# Refining a nanobody against a Conexibacter XRE-family regulator

The target is an XRE-family transcriptional regulator from Conexibacter.

Target sequence, possibly a single domain of the protein: MEHGVITITTADRLAFGRAVRELRGRRGMSLSELGRATLVHEGYLGAVERAEVEPTLRTMVRVAGGLGVPLSVLVERYETRRRAADGGGRDGGA

Starting nanobody, numbered sequentially along the chain: EVQLVESGGGLVQTGGSLRLSCTASGSIVSKMTMGWYRQVPGTQYELVAGITRVNLTMYEDSVKGRFTISRDNAKNTLYLQMNSLKPEDTGMYYCAGWSLSSKKFSWGQGTQVTVSS

The predicted pose of the binder on its target:
């Protein structure tokens, strides 16, 4: 269903990327700084935030560690944004 | 302020071993994401080996199986064990670290590693 239906993969990438950007922003970190904190190339982190790549569990663990939060916190932000993308009872997104 | 001091570099023959040390002050190594970087001609620096504050390790492909990164929290020191050294491993090696509390990336002064044929 590529013709106009958002695949679960696309919606998941968007929600995860925005969750990473949100948490990075809360910490006042640039992509370069997050790259140093995670040992992940900043270009790849940028691609994750822009939903250009599908994150692996390894990526999720490294990002959470670099942000200094439990993985559960990163996953919770992803889930909240993912639900908002579905329109299931959210009042305004974000 | 975080300060990092490297040691352990030197001249070694192909096939030899070295252990680099990096002692930290002003922060605790176990709370930092740290790594060993080397300067490659035509580029700034490449991460050779790294360890995150959650103890996940990473290695450049060319050193996997030969180099081991580790920390000794009691000595507040980061190590790089370098085995089976090749002339291509020659370079200036820098200890560097990121502290979440300071939001600063700190570099040491570097230690020279030279691998002869």
């Amino acid at each position: 269903m590529e013709h106009g239906v958002i695949t679960i993969t696309t919606a998941d990438r968007l929600a995860f990327g925005r969750a990473v950007r949100e948490l990075r922003g809360r910490r006042g970190m640039s992509l370069s700084e997050l790259g140093r904190a995670t040992l992940v190339h900043e270009g790849y982190l940028g691609a994750v935030e822009r939903a250009e790549v599908e994150p692996t569990l390894r990526t999720m663990v490294r990002v959470a560690g670099g942000l200094g939060v439990p993985l559960s916190v990163l996953v919770e932000r992803y889930e909240t944004r993912r639900r908002a993308a579905d329109g299931g009872g959210r009042d305004g997104g974000a | 302020e975080v300060q990092l001091v490297e040691s352990g570099g030197g001249l070694v023959q192909t096939g030899g071993s070295l252990r680099l040390s990096c002692t930290a002050s002003g922060s605790i190594v176990s709370k930092m994401t740290m790594g060993w970087y080397r300067q490659v001609p035509g580029t700034q620096y490449e991460l050779v080996a790294g360890i995150t504050r959650v103890n996940l390790t990473m290695y450049e492909d060319s050193v996997k199986g030969r180099f081991t990164i580790s920390r000794d929290n009691a000595k507040n020191t980061l190590y790089l064990q370098m085995n089976s050294l090749k002339p291509e491993d020659t370079g200036m090696y820098y200890c560097a670290g990121w502290s979440l509390s300071s939001k600063k990336f700190s570099w040491g002064q570097g230690t020279q590693v030279t691998v002869s044929s």

All structures and binding effects described here come from computation, and none has been measured.

## 1. T52N/L100I

The nanobody mutant T52N/L100I is predicted to bind more weakly than the starting design. Originally, T52 in CDR2 rests against target L39, and L100 in CDR3 against target M29. The model cannot place the mutant reliably, so its contacts are unknown. The starting design remains the current lead.

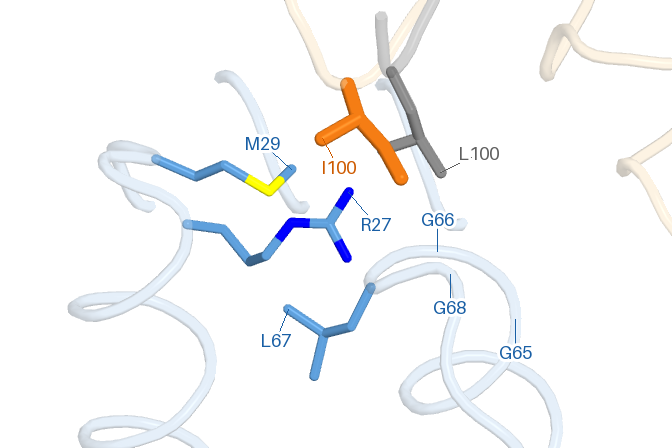
L100I, overlaid on the earlier pose near target R27 and M29, with the old side chain gray, the new one orange and target residues blue. Dashes in these pictures mark polar contacts in a single prediction; a bond that most other predictions lack is treated as absent in the text.

## 2. M58V/W98F

With M58V/W98F, predicted binding is improved. In CDR2, the shorter V58 keeps methionine's contact with target L39 but gives up target R62. In CDR3, F98 lies against target E33, R36 and A37, as tryptophan did, and also reaches M29. The smaller ring may fit this surface better, although either substitution could account for the gain. Both are carried forward.

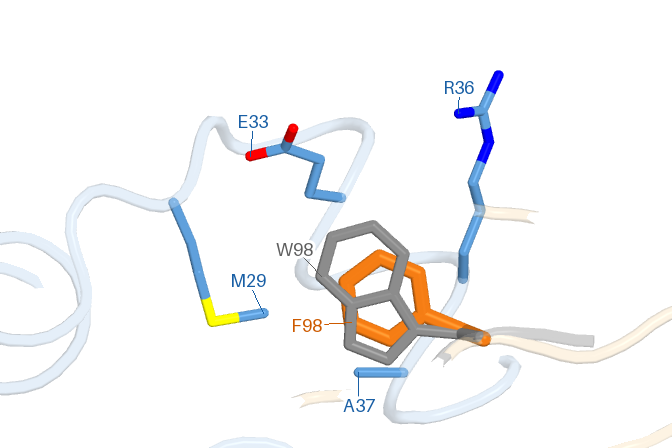
W98F beside target M29, E33, R36 and A37.

## 3. V54N

V54N, in CDR2, is expected to enhance affinity. Valine and asparagine both only graze target V61 and G65, so the contacts do not explain the gain. A polar amide may simply suit this lightly buried position better than a hydrophobic group. N54 joins the current lead.

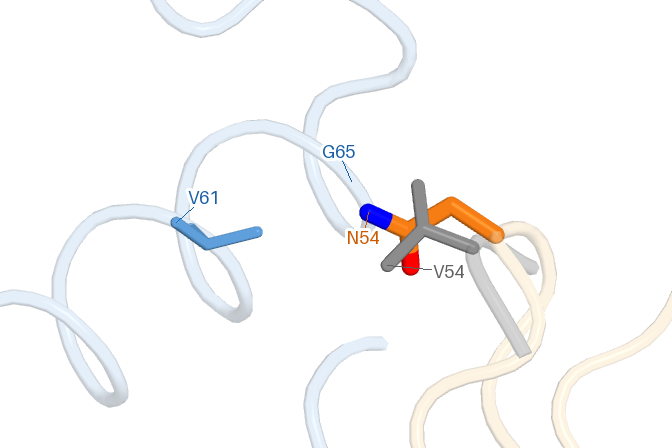
V54N near target V61 and G65.

## 4. I51L/N54S/F98S

Predicted binding falls sharply with I51L/N54S/F98S, and the mutant is dropped. In the current lead, I51 in CDR2 brushes target L39 and N54 skims target V61 and G65, whereas F98 packs against target M29, E33, R36 and A37. No dependable pose emerges for the mutant. Replacing the ring with a small, polar serine is a plausible cause, but is not tested alone.

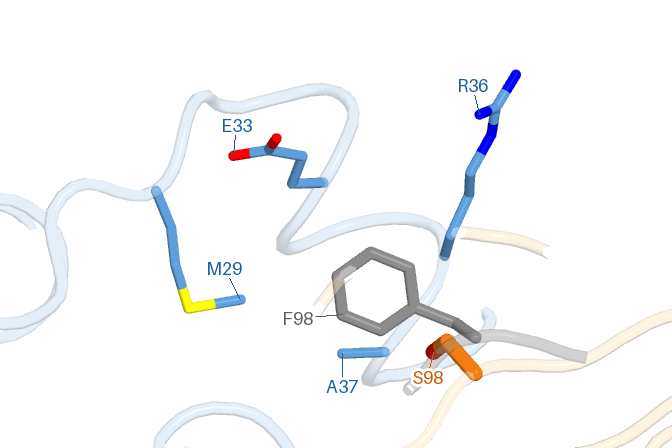
F98S with target M29, E33, R36 and A37.

## 5. T52L

The T52L mutant is less likely to bind, by the model. Threonine contacts target L39, while leucine extends to T38, R62 and G65 as well. Nearby, binder V58 picks up target R62, but binder R53 loses a hydrogen bond to the backbone of target G65. In this setting, the extra packing may not repay that loss. The current lead keeps T52.

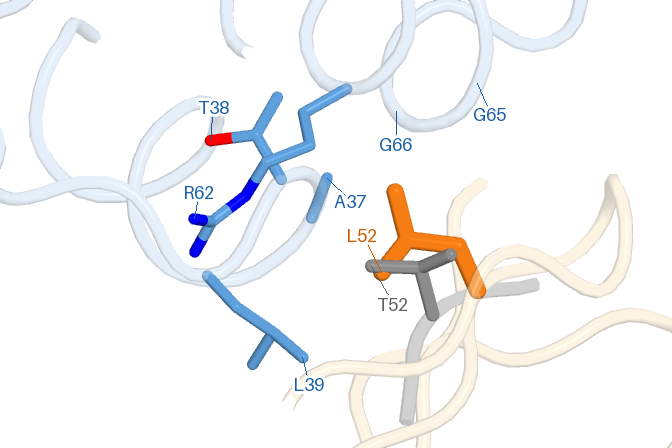
T52L among target T38, L39, R62 and G65.

## 6. M34F/R53H/L100T

M34F/R53H/L100T is predicted to bind much more weakly and is set aside. Binder position 34, in CDR1, still hardly meets target L39, and H53 preserves arginine's hydrogen bond to the target G65 backbone. The clearest change is at binder position 100, where leucine lies against target R27 and M29 but threonine meets A37 instead. Losing that packing may contribute, even though binder V58 gains contact with target R62.

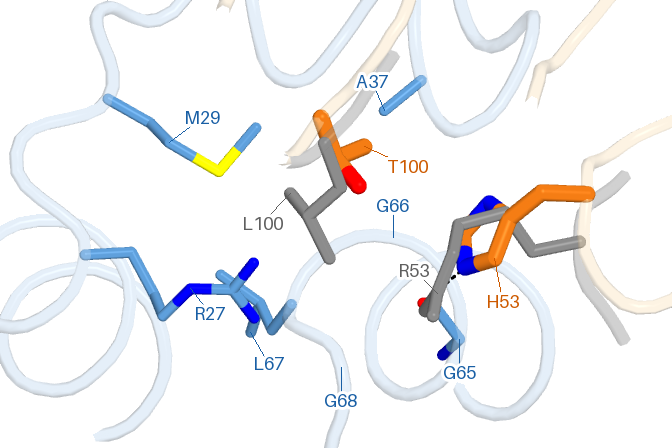
L100T and R53H with target R27, M29, A37 and G65.

## 7. R53V/K103L/F105T

R53V/K103L/F105T is predicted to bind more tightly. V53 gives up the hydrogen bond to target G65 and has no lasting contact. In CDR3, L103 trades lysine's hydrogen bonds to the backbone of target R27 and G28 for packing against M29 and E33. T105 hydrogen-bonds to target R36, where phenylalanine had packed.

Binder F98 and L100 both release target M29, and the L100 backbone gains a hydrogen bond to target R27. L103 may be a better hydrophobic partner for that methionine, but the gain belongs to the set. All three substitutions enter the current lead.

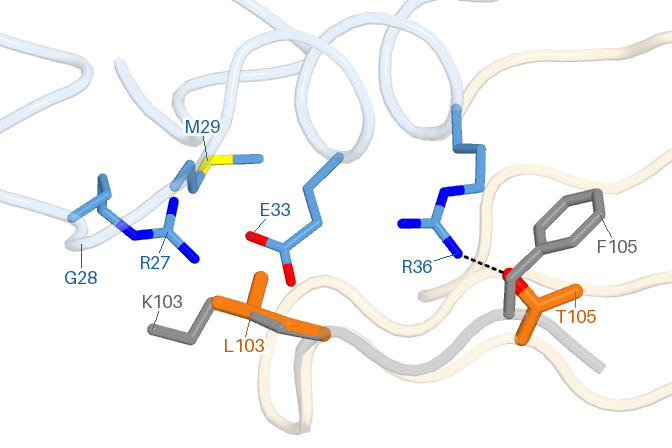
K103L and F105T beside target R27, G28, M29, E33 and R36.

## 8. I51Y/T52N/L100T

I51Y/T52N/L100T is expected to reduce affinity greatly, so the current lead stands. Y51 only brushes target L39, as isoleucine did, and T100 retains the backbone hydrogen bond to target R27. N52, however, replaces threonine's packing against target L39 with glancing contacts. Binder N54 loses the hydrogen bond it makes to the target V61 backbone in the current lead, and binder L56 leaves target V61 and R62. This suggests that CDR2 has loosened.

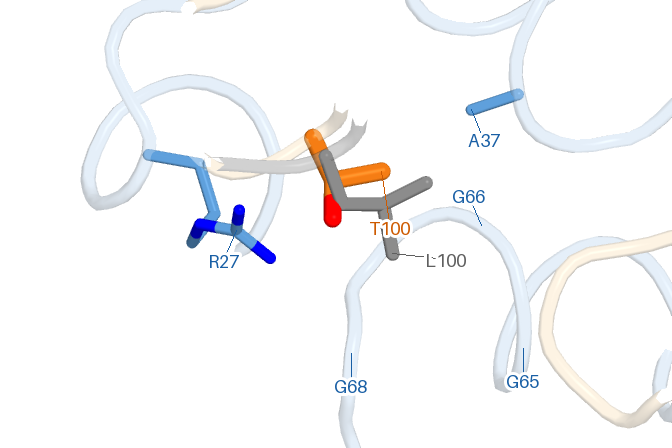
L100T near target R27, A37 and G65.

## 9. T33V/I51V/F98W

For T33V/I51V/F98W, predicted binding is strongly reduced, and nothing is kept. The mutant has no reliable pose to compare. In the current lead, I51 is peripheral, while T33 in CDR1 packs against target A37 and L39 and hydrogen-bonds to the A37 backbone. Valine has a similar shape but lacks the hydroxyl for such a bond. That may matter, as may the return of the bulkier W98.

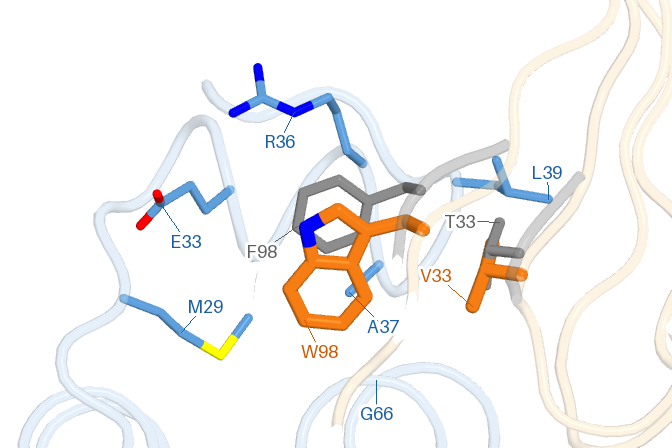
F98W and T33V with target E33, R36, A37 and L39.

## 10. T52F/N54D/L100W

By the model, T52F/N54D/L100W is far less likely to bind. The original residues engage target L39, V61 and R27, respectively, but the mutant cannot be positioned with confidence. Two large rings might crowd the interface, and aspartate cannot donate a side-chain hydrogen bond as asparagine can. The current lead is retained.

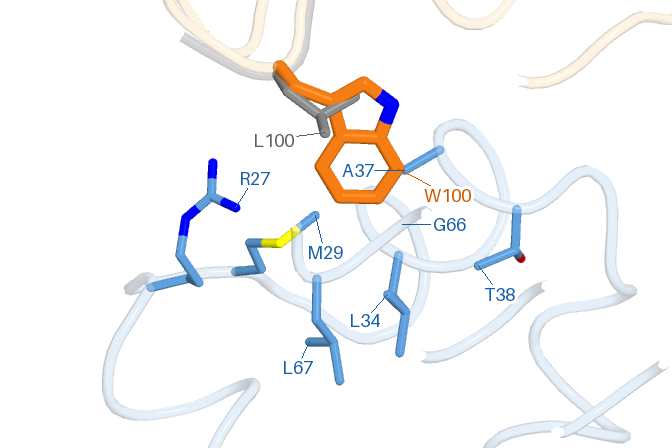
L100W, overlaid on the earlier pose, among target R27, M29, L34 and A37.

## 11. T52R/F98W/T105D

A large loss of affinity is predicted for T52R/F98W/T105D, which is discarded. In the current lead, T52 sits against target L39, F98 covers target E33, R36 and A37, and T105 hydrogen-bonds to that same R36. Aspartate could in principle pair with the arginine, but no trustworthy pose supports this. A charged R52 beside the target's hydrophobic L39 is one possible liability.

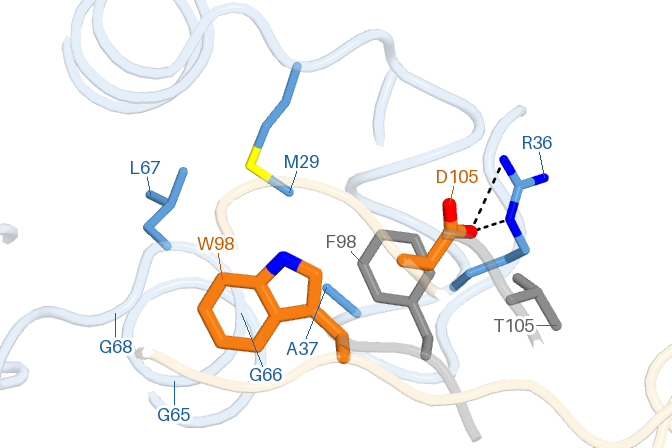
F98W and T105D near target M29, R36 and A37.

## 12. L56E/F98I/L100Q

L56E/F98I/L100Q is predicted to bind far more weakly. In CDR2, E56 exchanges packing against target V61 and R62 for salt bridges with target R58 and R62. I98 keeps only target A37, and Q100 shifts from target R27 to G65 and G68. Binder N54 and T57 lose hydrogen bonds to target V61 and R58, respectively. The new salt bridges apparently cannot offset these rearrangements, and the current lead stays.

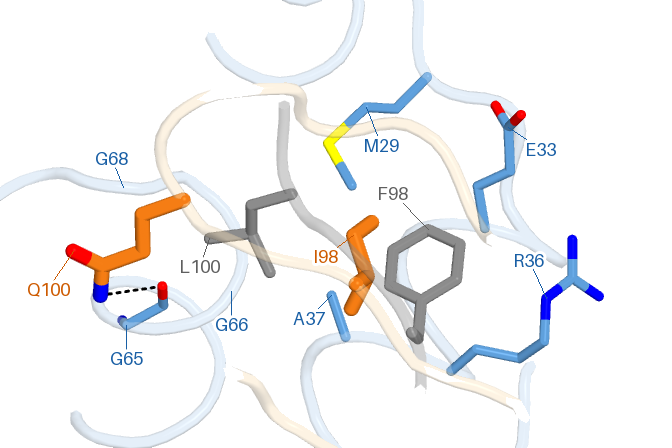
F98I and L100Q with target E33, R36, A37, G65 and G68.

## 13. L56I/F98L

Predicted binding is reduced by L56I/F98L. I56 preserves the contacts with target V61 and R62, and binder T52 adds target T38. L98 holds target R36 and A37 but loses E33, suggesting that a flat ring spans this helical patch better than a branched chain. Neither substitution is adopted.

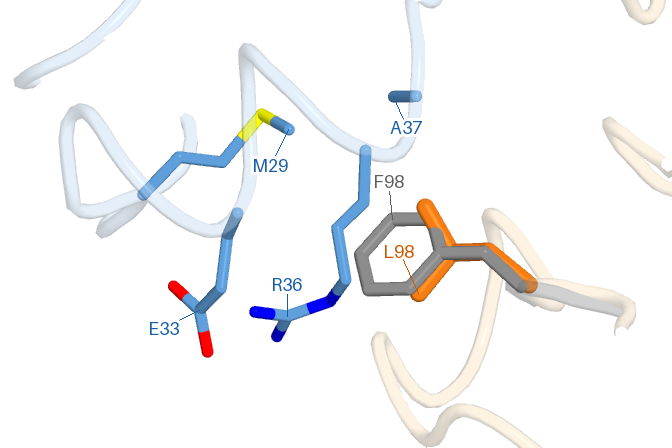
F98L beside target M29, E33, R36 and A37.

## 14. T33L/G50A/L103R

T33L/G50A/L103R is expected to lower affinity substantially and is not taken further. With no convincing pose, only the old contacts offer clues. Leucine lacks the hydroxyl that T33 can offer the target A37 backbone, alanine adds bulk in CDR2 near target L39, and arginine puts a charge where L103 lies against target M29 and E33. Any of these could contribute.

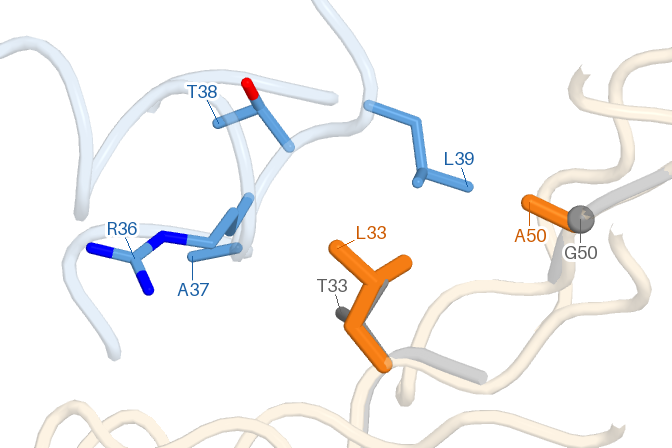
T33L and G50A, overlaid on the earlier pose, near target A37, T38 and L39.

## 15. I28P/T52L/L56T

With I28P/T52L/L56T, the nanobody is predicted to bind more tightly. Binder position 28, in CDR1, makes no persistent contact before or after. L52 again reaches beyond target L39 to T38, R62 and G65, while T56 only skims target V61 and R62, where leucine had packed. Binder V58 moves from target L39 to R62, and binder T57 loses its backbone hydrogen bond to target R58.

T52L alone reduced predicted binding in mutant 5, so context seems to matter. The R53 hydrogen bond it disrupted there is already gone, and a smaller residue at position 56 may leave it more room. All three substitutions are kept.

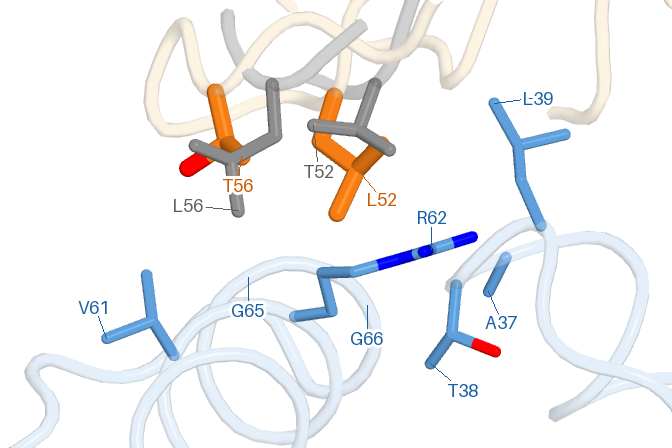
T52L and L56T among target T38, L39, V61, R62 and G65.

## 16. L52Y/V58S/F98L

The model makes L52Y/V58S/F98L much less likely to bind, leaving the current lead in place. The substitutions alter both the CDR2 packing around target L39 and R62 and the CDR3 ring against target E33, R36 and A37. Disturbing both patches may be too costly, but the mutant's pose is too uncertain to tell.

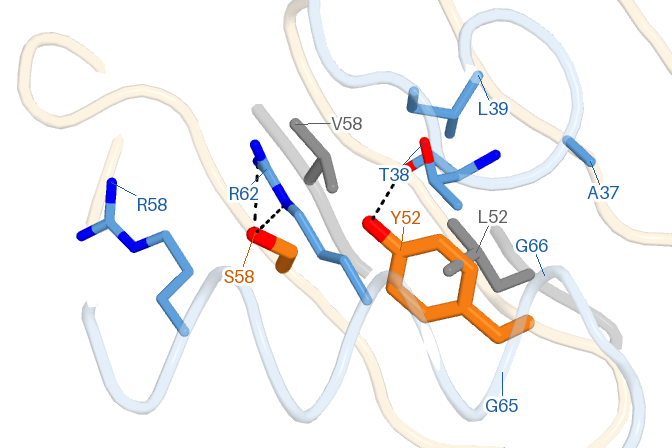
L52Y and V58S near target T38, L39, R58 and R62.

## The final design and what the target favors

Mutant 15 is the best design overall, with predicted binding far better than the starting nanobody's and a confidently modelled interface. It carries I28P/T52L/R53V/V54N/L56T/M58V/W98F/K103L/F105T.

Final sequence: EVQLVESGGGLVQTGGSLRLSCTASGSPVSKMTMGWYRQVPGTQYELVAGILVNNTTVYEDSVKGRFTISRDNAKNTLYLQMNSLKPEDTGMYYCAGFSLSSLKTSWGQGTQVTVSS

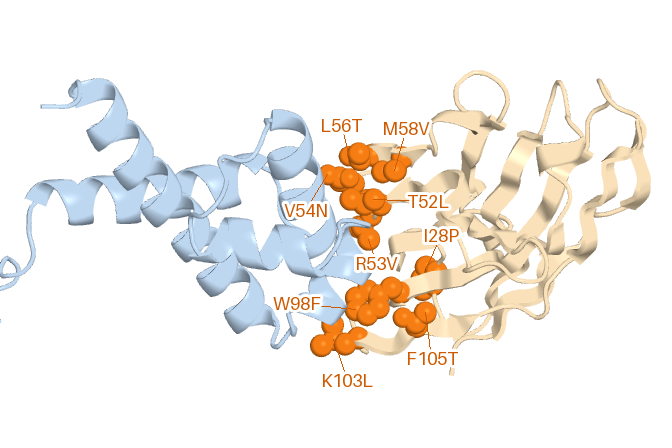
The final complex, with the target pale blue, the binder pale orange and side chains changed from the start as orange spheres.

The predictions favor moderately sized hydrophobic side chains on two patches. On one, framework L47 and CDR2 L52 meet target L39, while L52 and V58 meet target R62. On the other, the F98 ring covers target E33, R36 and A37, with L103 against target M29 and E33. Small, neutral hydrogen-bonding residues complete the interface: binder T33 bonds to the backbone of target A37, and binder N54 to that of target V61.

Only V54N improves predicted binding as a lone substitution, so the other preferences are inferred from combinations, and L52 is favored only in its later context. With that caution, the predictions argue against replacing T33 or F98, placing aromatic residues, arginine or asparagine at position 52, or trading established packing for salt bridges. Every mutant that changes I51 or L100 also fares worse, so the model favors leaving both in place.